Editing a minibinder against an SRPBCC domain-containing protein

The target was an SRPBCC domain-containing protein from Ignavibacteriota.

Target sequence: MYSINFCFDVSAGIDNVFQAISTASGLSRWWTPDVTIVPEVGSCAFINFGNRYQNTMHITECKSPRSFGWICVEGHEEWINTRFSFLLKALSQKETEVRFCQSNWKENSDFLARCSFHWGHYMISLKSYCETGVGSPFVE

Starting binder sequence: MSRFLSDGDRRELEEEFRALLRKARRAFDRFRRNGSRDDLRKVFRYARRLMRLSRGDQRLLEIFLAFFREVVEARERARARRGR

Predicted starting complex, target first:
Amino acid sequence: MYSINFCFDVSAGIDNVFQAISTASGLSRWWTPDVTIVPEVGSCAFINFGNRYQNTMHITECKSPRSFGWICVEGHEEWINTRFSFLLKALSQKETEVRFCQSNWKENSDFLARCSFHWGHYMISLKSYCETGVGSPFVE
Amino acid sequence: MSRFLSDGDRRELEEEFRALLRKARRAFDRFRRNGSRDDLRKVFRYARRLMRLSRGDQRLLEIFLAFFREVVEARERARARRGR
Repeated sequence: MYSINFCFDVSAGIDNVFQAISTASGLSRWWTPDVTIVPEVGSCAFINFGNRYQNTMHITECKSPRSFGWICVEGHEEWINTRFSFLLKALSQKETEVRFCQSNWKENSDFLARCSFHWGHYMISLKSYCETGVGSPFVE
Repeated sequence: MSRFLSDGDRRELEEEFRALLRKARRAFDRFRRNGSRDDLRKVFRYARRLMRLSRGDQRLLEIFLAFFREVVEARERARARRGR
């Protein structure tokens, strides 16, 4: 099993970062504009990239403000059963460490490599959104 | 937005929700009987619409979430039987 990992610092308070990763208003500003979510364990998120890529997530971790995570239960075939996790650590009142992981990939595929590149962009987008209010979410 | 709907509009939304839930449960029942991945896909497509119809109505949202948990639990049991 393979994983995609990022670790970086964000110049924003941990509660602000947690809201960015766990709410439709946050996720839509740095990741994709087409998000529907109920952020509690046992519930779901619907995360779409245009009409072509539609994903359903089962939320398995939601411990505000420290951790948030889900499993893809329907969508892109290589995403199915992968686990997404965010772990947050307050470095100060104004600075947060973010650890992102997408784990349980079956293959070290070309699609994994492409997702790694795109996740790099979206982690920068998340950082920018939290620090400036402006992200760079998916556009068609 | 449901907070400002008339009683007639609320009844209409609830009727639409219940009709869709019946379709979703029929697809879910087929999945439970035969493990059909096409039916499970239909269930998740219906689930997206059910969640949207439940916005602003806590009772419908609770009904939807209970159904979604049933689906996920059944999916997990089916995965365990196949050794994945």

All structures and binding outcomes described here were predicted by computer, and none was measured.

Given F44S, R79L and R84H, the first design was expected to bind less well than the starting binder, which remained the incumbent. In the binder's second helix, Phe44 had rested against target Thr56, Val73 and Glu74, whereas the small serine reached only Glu74. In the third helix, Leu79 could not keep the arginine's hydrogen bond to target Asn81. Terminal position 84 had no lasting contact either way.

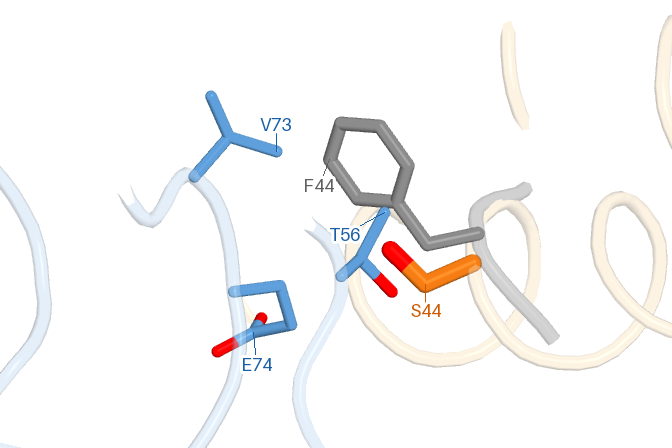
F44S is shown with the old side chain in gray, the new one in orange, and target Thr56, Val73 and Glu74 in blue. Dashes in these pictures mark polar contacts in a single prediction; the text goes by what most predictions agree on, which may be fewer bonds.

As a result of R41K, F44Q and R75Y, predicted affinity fell sharply. Besides removing the Phe44 ring, these edits replaced binder Arg41, which had leaned on target Glu74, and Arg75, which had hydrogen-bonded to target Asn81 and the Val73 backbone. The design could not be placed reliably on the target, so its new contacts were unknown.

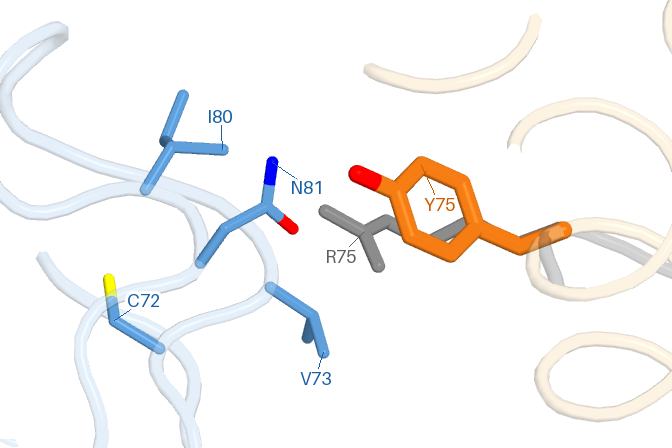
R75Y is shown near target Cys72, Val73, Ile80 and Asn81, with the variant laid onto the earlier design's pose.

By the model's reckoning, the V72I design was a stronger binder than the incumbent. In the third helix, Val72 had touched only target His58. Isoleucine, one carbon larger, also reached target Val73. Binder Arg48 and Arg55 lost hydrogen bonds, but the fuller nonpolar fit probably outweighed that cost. V72I was carried forward.

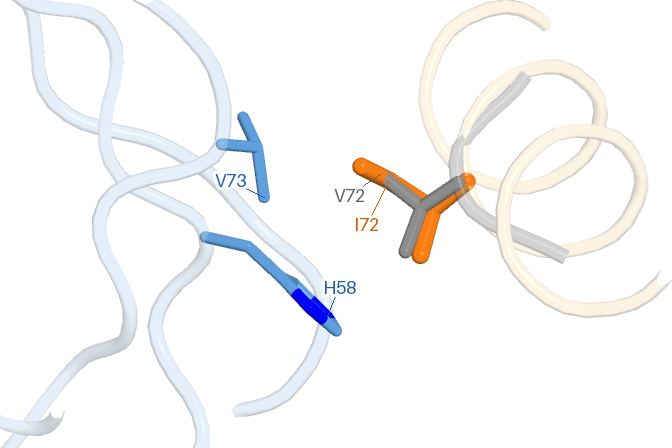
V72I is shown beside target His58 and Val73.

Carrying I72T, the binder was predicted to underperform the incumbent. Threonine is branched like isoleucine but shorter and polar, and it kept target His58 while losing Val73. A salt bridge from binder Arg48 to target Asp34 also disappeared. The result supported the idea that reaching Val73 helped, and Ile72 stayed.

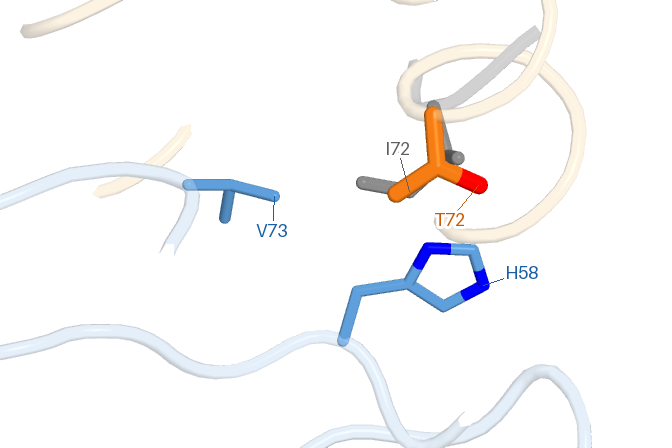
I72T is shown beside target His58 and Val73.

When F64W, F68W and I72L were introduced into the incumbent's third helix, modelled binding was greatly weakened. Trp64 kept target Cys44 but lost Phe46, and Leu72 lost target Val73. Trp68 picked up Val73 and a hydrogen bond to target His58, yet those gains did not rescue the design. Two larger rings may have disturbed the fit, though no edit was tested separately.

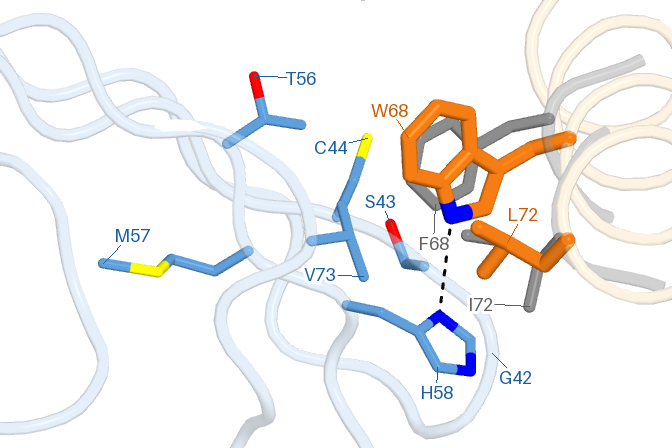
F68W and I72L are shown among target residues including Ser43, Cys44, Thr56, His58 and Val73.

With M51I, L61R, F68Y and R79K, the design was expected to fall short of the incumbent. The binder settled into a different pose. Ile51, in the second helix, lost methionine's contacts with target Thr36, Ile37 and Val38, while position 61 left Val38 for a salt bridge with target Glu74. Tyr68 hydrogen-bonded to the target's Cys44 backbone, and Lys79 found no partner. The new polar bonds apparently did not repay the loss of the original fit.

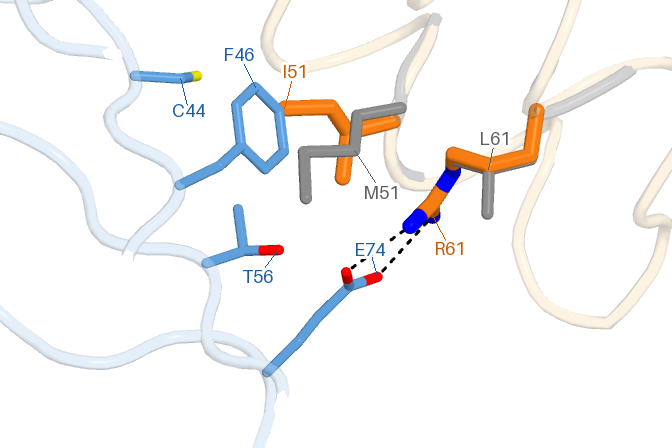
M51I and L61R are shown with target Cys44, Phe46, Thr56 and Glu74, with the old binder laid onto the new pose.

Following F44L, M51L, L61R and R75W, computed affinity increased. Leu44 kept target Thr56 and Glu74, Leu51 kept target Thr36, Ile37, Val38 and Phe46, and Arg61 this time stayed by Val38. Trp75 preserved the hydrogen bond to the target's Val73 backbone and lay against Val73 and Asn81, plausibly because tryptophan combines a donor with a broad flat face. Binder Arg37 and Arg52 gained hydrogen bonds too. The credit could not be divided, and all four edits entered the incumbent.

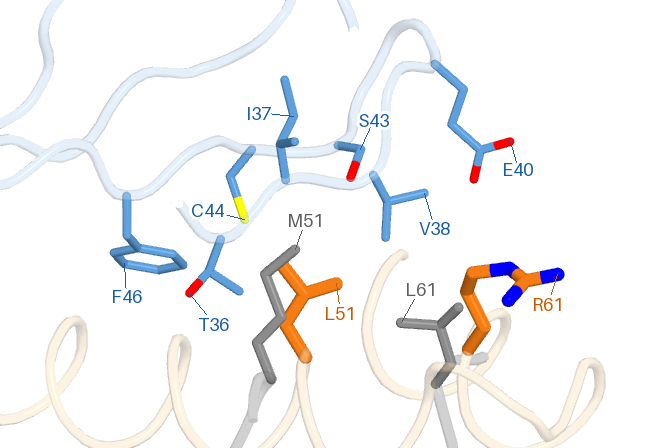
M51L and L61R are shown near target residues including Thr36, Ile37, Val38, Glu40 and Phe46.

The model rated the Q58R design about as good a binder as the incumbent. Neither side chain at this third-helix position engaged the target consistently, which probably left the added charge with little to do. The edit was not kept.

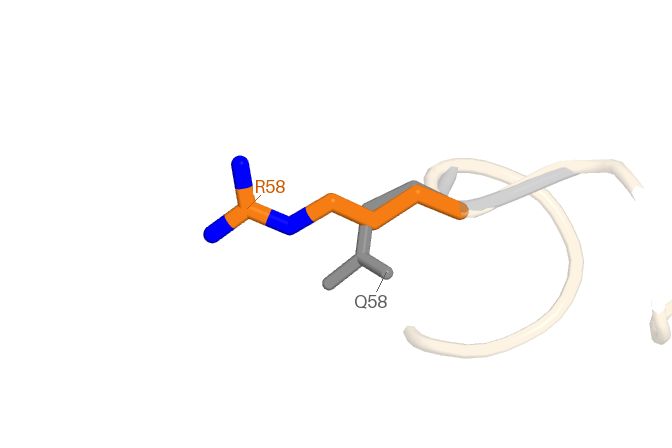
Q58R is shown with no target residue close enough to draw.

A binder bearing R41Y, R52Y and F64Y was predicted to perform far below the incumbent. Arg41 had formed a salt bridge with target Glu74, Arg52 had hydrogen-bonded to target Thr36, and Phe64 had touched target Cys44. Neutral tyrosine cannot supply a salt bridge, which may have contributed, but the modelled complex was too uncertain to tell.

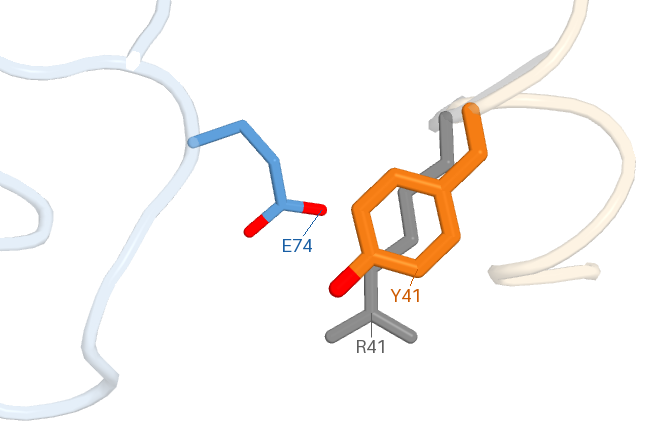
R41Y is shown with target Glu74.

Introducing R41Q, A47P, F64R and R79Y severely weakened predicted binding, and no dependable placement emerged. Gln41 removed the charge facing target Glu74, Arg64 put a charge where a ring had met target Cys44, and Tyr79 replaced a partner of target Asn81. Pro47, near target Phe46, may also have distorted the second helix, since proline lacks the backbone hydrogen that helical bonding needs.

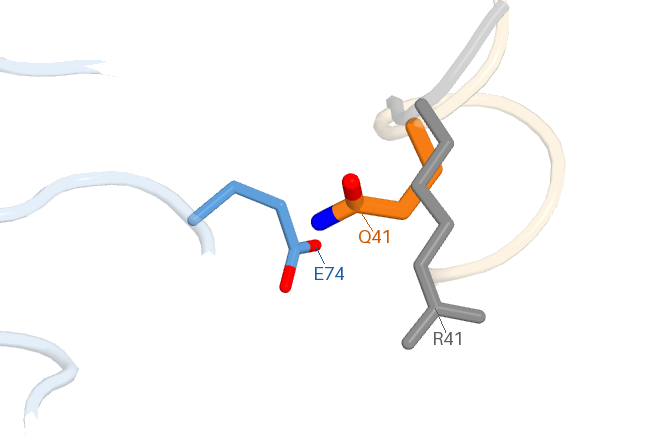
R41Q is shown near target Glu74, with the variant laid onto the earlier design's pose.

Given L44H alone, the design was expected to fall far short of the incumbent. Histidine retained leucine's contacts with target Thr56 and Glu74 and even added a hydrogen bond to Thr56. However, binder Trp75 lost its bond to the target's Val73 backbone, and binder Phe68 lost target Ser43. This spot seemed to prefer a nonpolar side chain, perhaps because one hydrogen bond did not offset stripping water from a polar ring. Leu44 stayed.

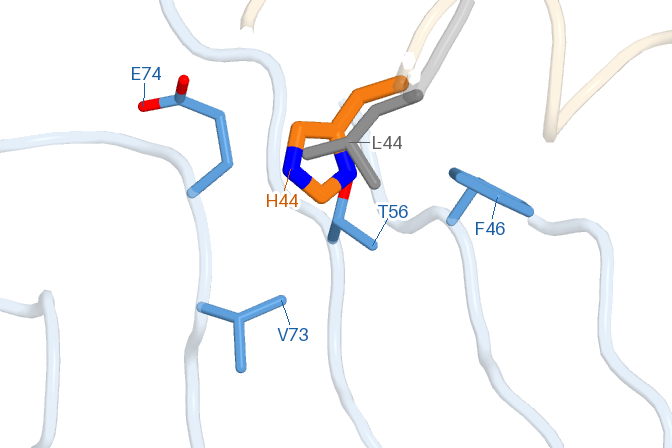
L44H is shown among target Phe46, Thr56, Val73 and Glu74.

After R61I, predicted affinity held roughly level. Isoleucine only grazed target Val38, where arginine had made firmer contact, while binder Phe64 and Phe68 regained target Phe46 and Thr56, respectively. These shifts may have cancelled out, and the incumbent kept Arg61.

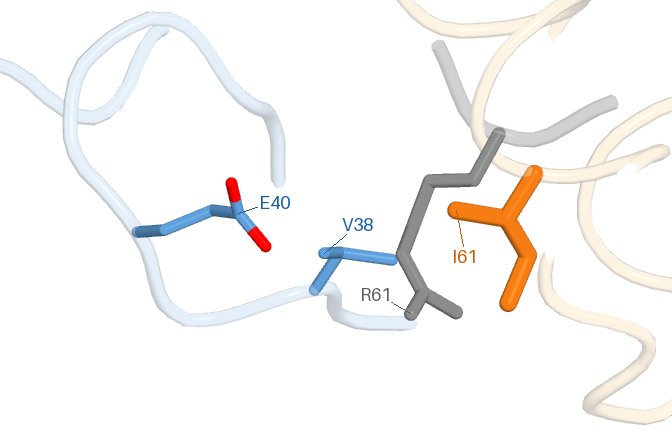
R61I is shown near target Val38 and Glu40.

By the model's estimate, the design with D29A, R48K and F64L bound more strongly than the incumbent. Lys48 preserved the salt bridge to target Asp34 and the contact with Phe46, and added target Thr36. Lysine's charged tip and nonpolar stem plausibly suited this mixed patch. Leu64 gave up target Cys44, and position 29 in the first helix remained outside the interface. Elsewhere, binder Arg61 gained a salt bridge with target Glu40, and binder Leu65 reached target Gly42. All three edits were carried forward, their separate contributions unknown.

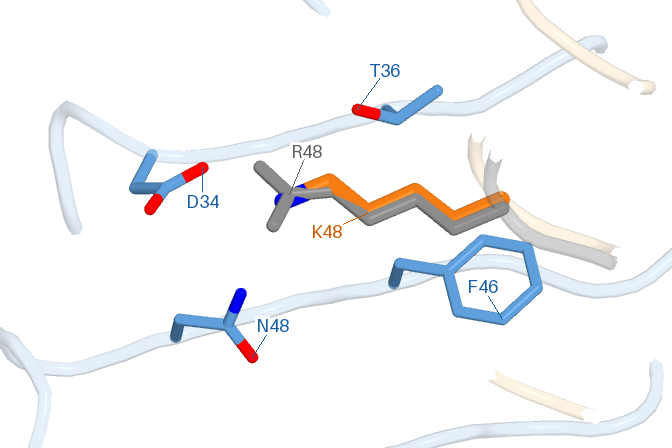
R48K is shown with target Asp34, Thr36, Phe46 and Asn48.

Carrying E12R, the binder roughly matched the incumbent in predicted binding. This first-helix position had no regular partner on the target before or after, so even a charge reversal apparently mattered little. Glu12 was retained.

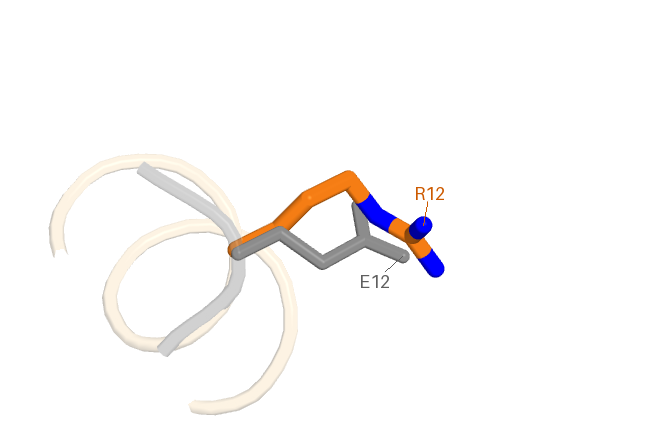
E12R is shown with no target residue within drawing range.

When R41Q, L44P, R79Y and R84N were made together, modelled binding became much weaker, and the binder's position on the target was unresolved. Losing the salt bridge from Arg41 to target Glu74 and putting proline into the helix opposite target Thr56 were both plausible causes. The edits at 79 and 84, near target Asn81 and Lys106, could not be judged separately.

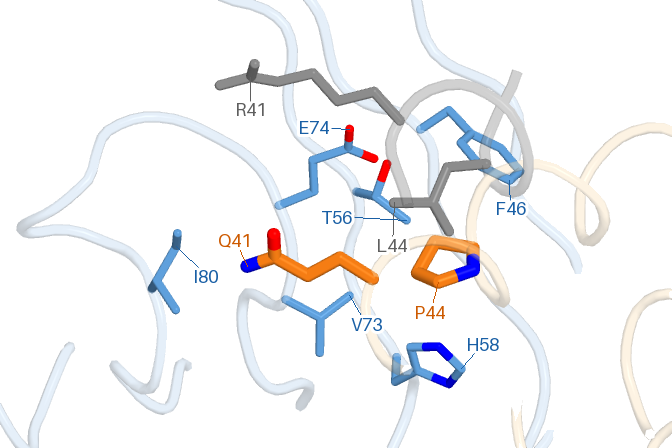
L44P and R41Q are shown with target residues including Phe46, Thr56, Val73 and Glu74.

With E70Q, the design was expected to bind about as well as the incumbent. Although position 70 shared the third helix with several interface residues, neither glutamate nor glutamine maintained contact with the target. The edit was set aside.

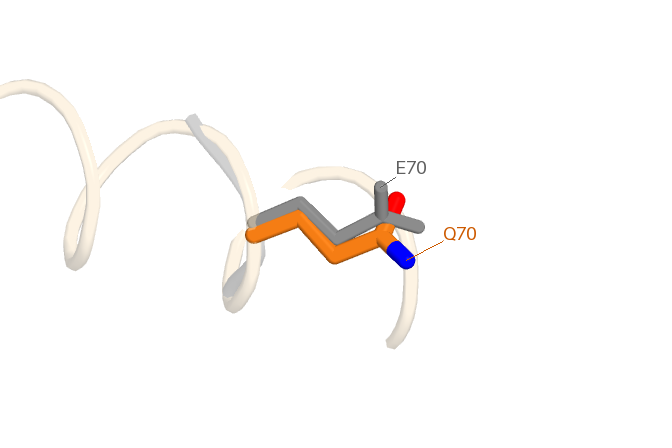
E70Q is shown with no target residue near enough to include.

As a result of L44E, R61Q and L65K, computed affinity dropped steeply, leaving no trustworthy arrangement to inspect. Judging from the incumbent, Glu44 would have placed a negative charge beside target Glu74, Gln61 would have forfeited the salt bridge to target Glu40, and Lys65 would have brought a charge against target Gly42 and Ser43. Any of these could have hurt.

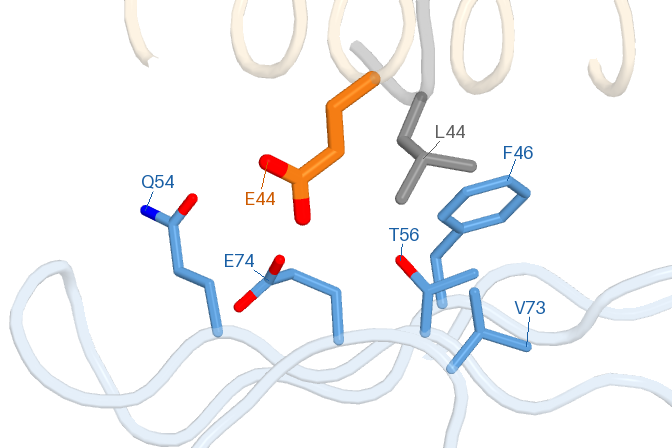
L44E is shown near target Phe46, Gln54, Thr56, Val73 and Glu74, with the variant laid onto the earlier design's pose.

The model put the S2E design about level with the incumbent in binding. Position 2 lay in the binder's opening loop, where neither serine nor glutamate held on to the target. Ser2 remained.

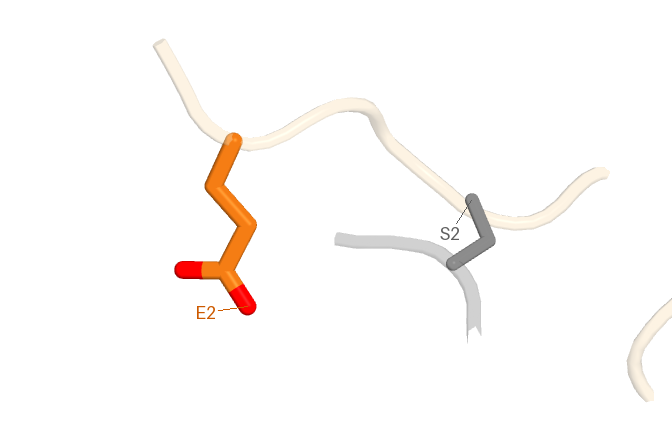
S2E is shown with the old binder laid onto the new pose and no target residue close enough to draw.

Bearing Q58R, now on the updated incumbent, the binder was predicted to perform about the same. Position 58 again formed no persistent contact with either side chain, and the edit was not adopted.

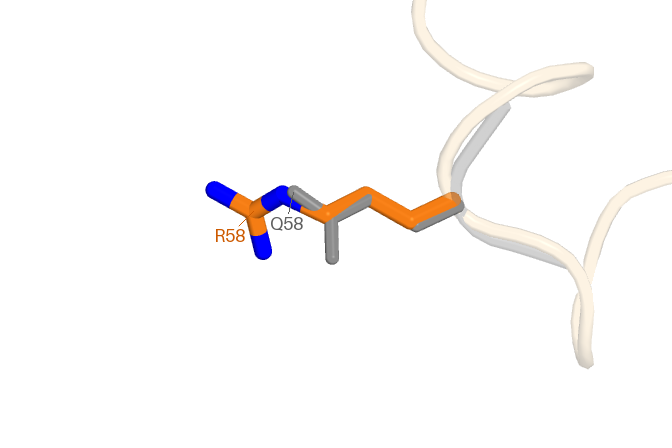
Q58R is shown with no target residue near enough to appear.

The best design overall combined D29A, F44L, R48K, M51L, L61R, F64L, V72I and R75W. It was predicted to bind far better than the starting binder, and its interface was modelled with confidence.

Final binder sequence: MSRFLSDGDRRELEEEFRALLRKARRAFARFRRNGSRDDLRKVLRYAKRLLRLSRGDQRLREILLAFFREVIEAWERARARRGR

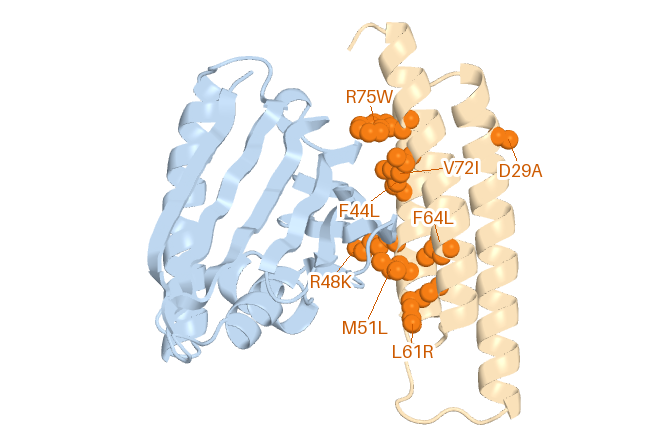
The whole final complex is shown with the target in pale blue, the binder in pale orange, and side chains that differ from the start as orange spheres.

The predictions favored a binder whose second and third helices laid nonpolar side chains across the target's strands and adjoining loops. Binder Leu44 met target Thr56 and Glu74, Leu51 covered target Thr36 to Val38 and Phe46, and Leu65 and Phe68 spanned target Gly42 to Cys44. Ile72 bridged target His58 and Val73, while Trp75 offered both a ring and a hydrogen bond to Val73. Single edits gave the clearest evidence, favoring isoleucine over valine or threonine at 72 and leucine over histidine at 44.

Around that center, the favored design set positive charges against the target's acids: Arg37 with Glu74 and Glu77, Arg41 with Glu74, Lys48 with Asp34, and Arg61 with Glu40. Every design that replaced Arg41 fared much worse, although always with other edits present, whereas Arg61 was replaceable before its salt bridge formed. The predictions argued against polar or charged residues at 44 and, less certainly because the edits came in groups, against proline in the second helix and larger rings at 64 and 68. Edits at binder positions 2, 12, 58 and 70, outside the interface, offered no clear predicted gain.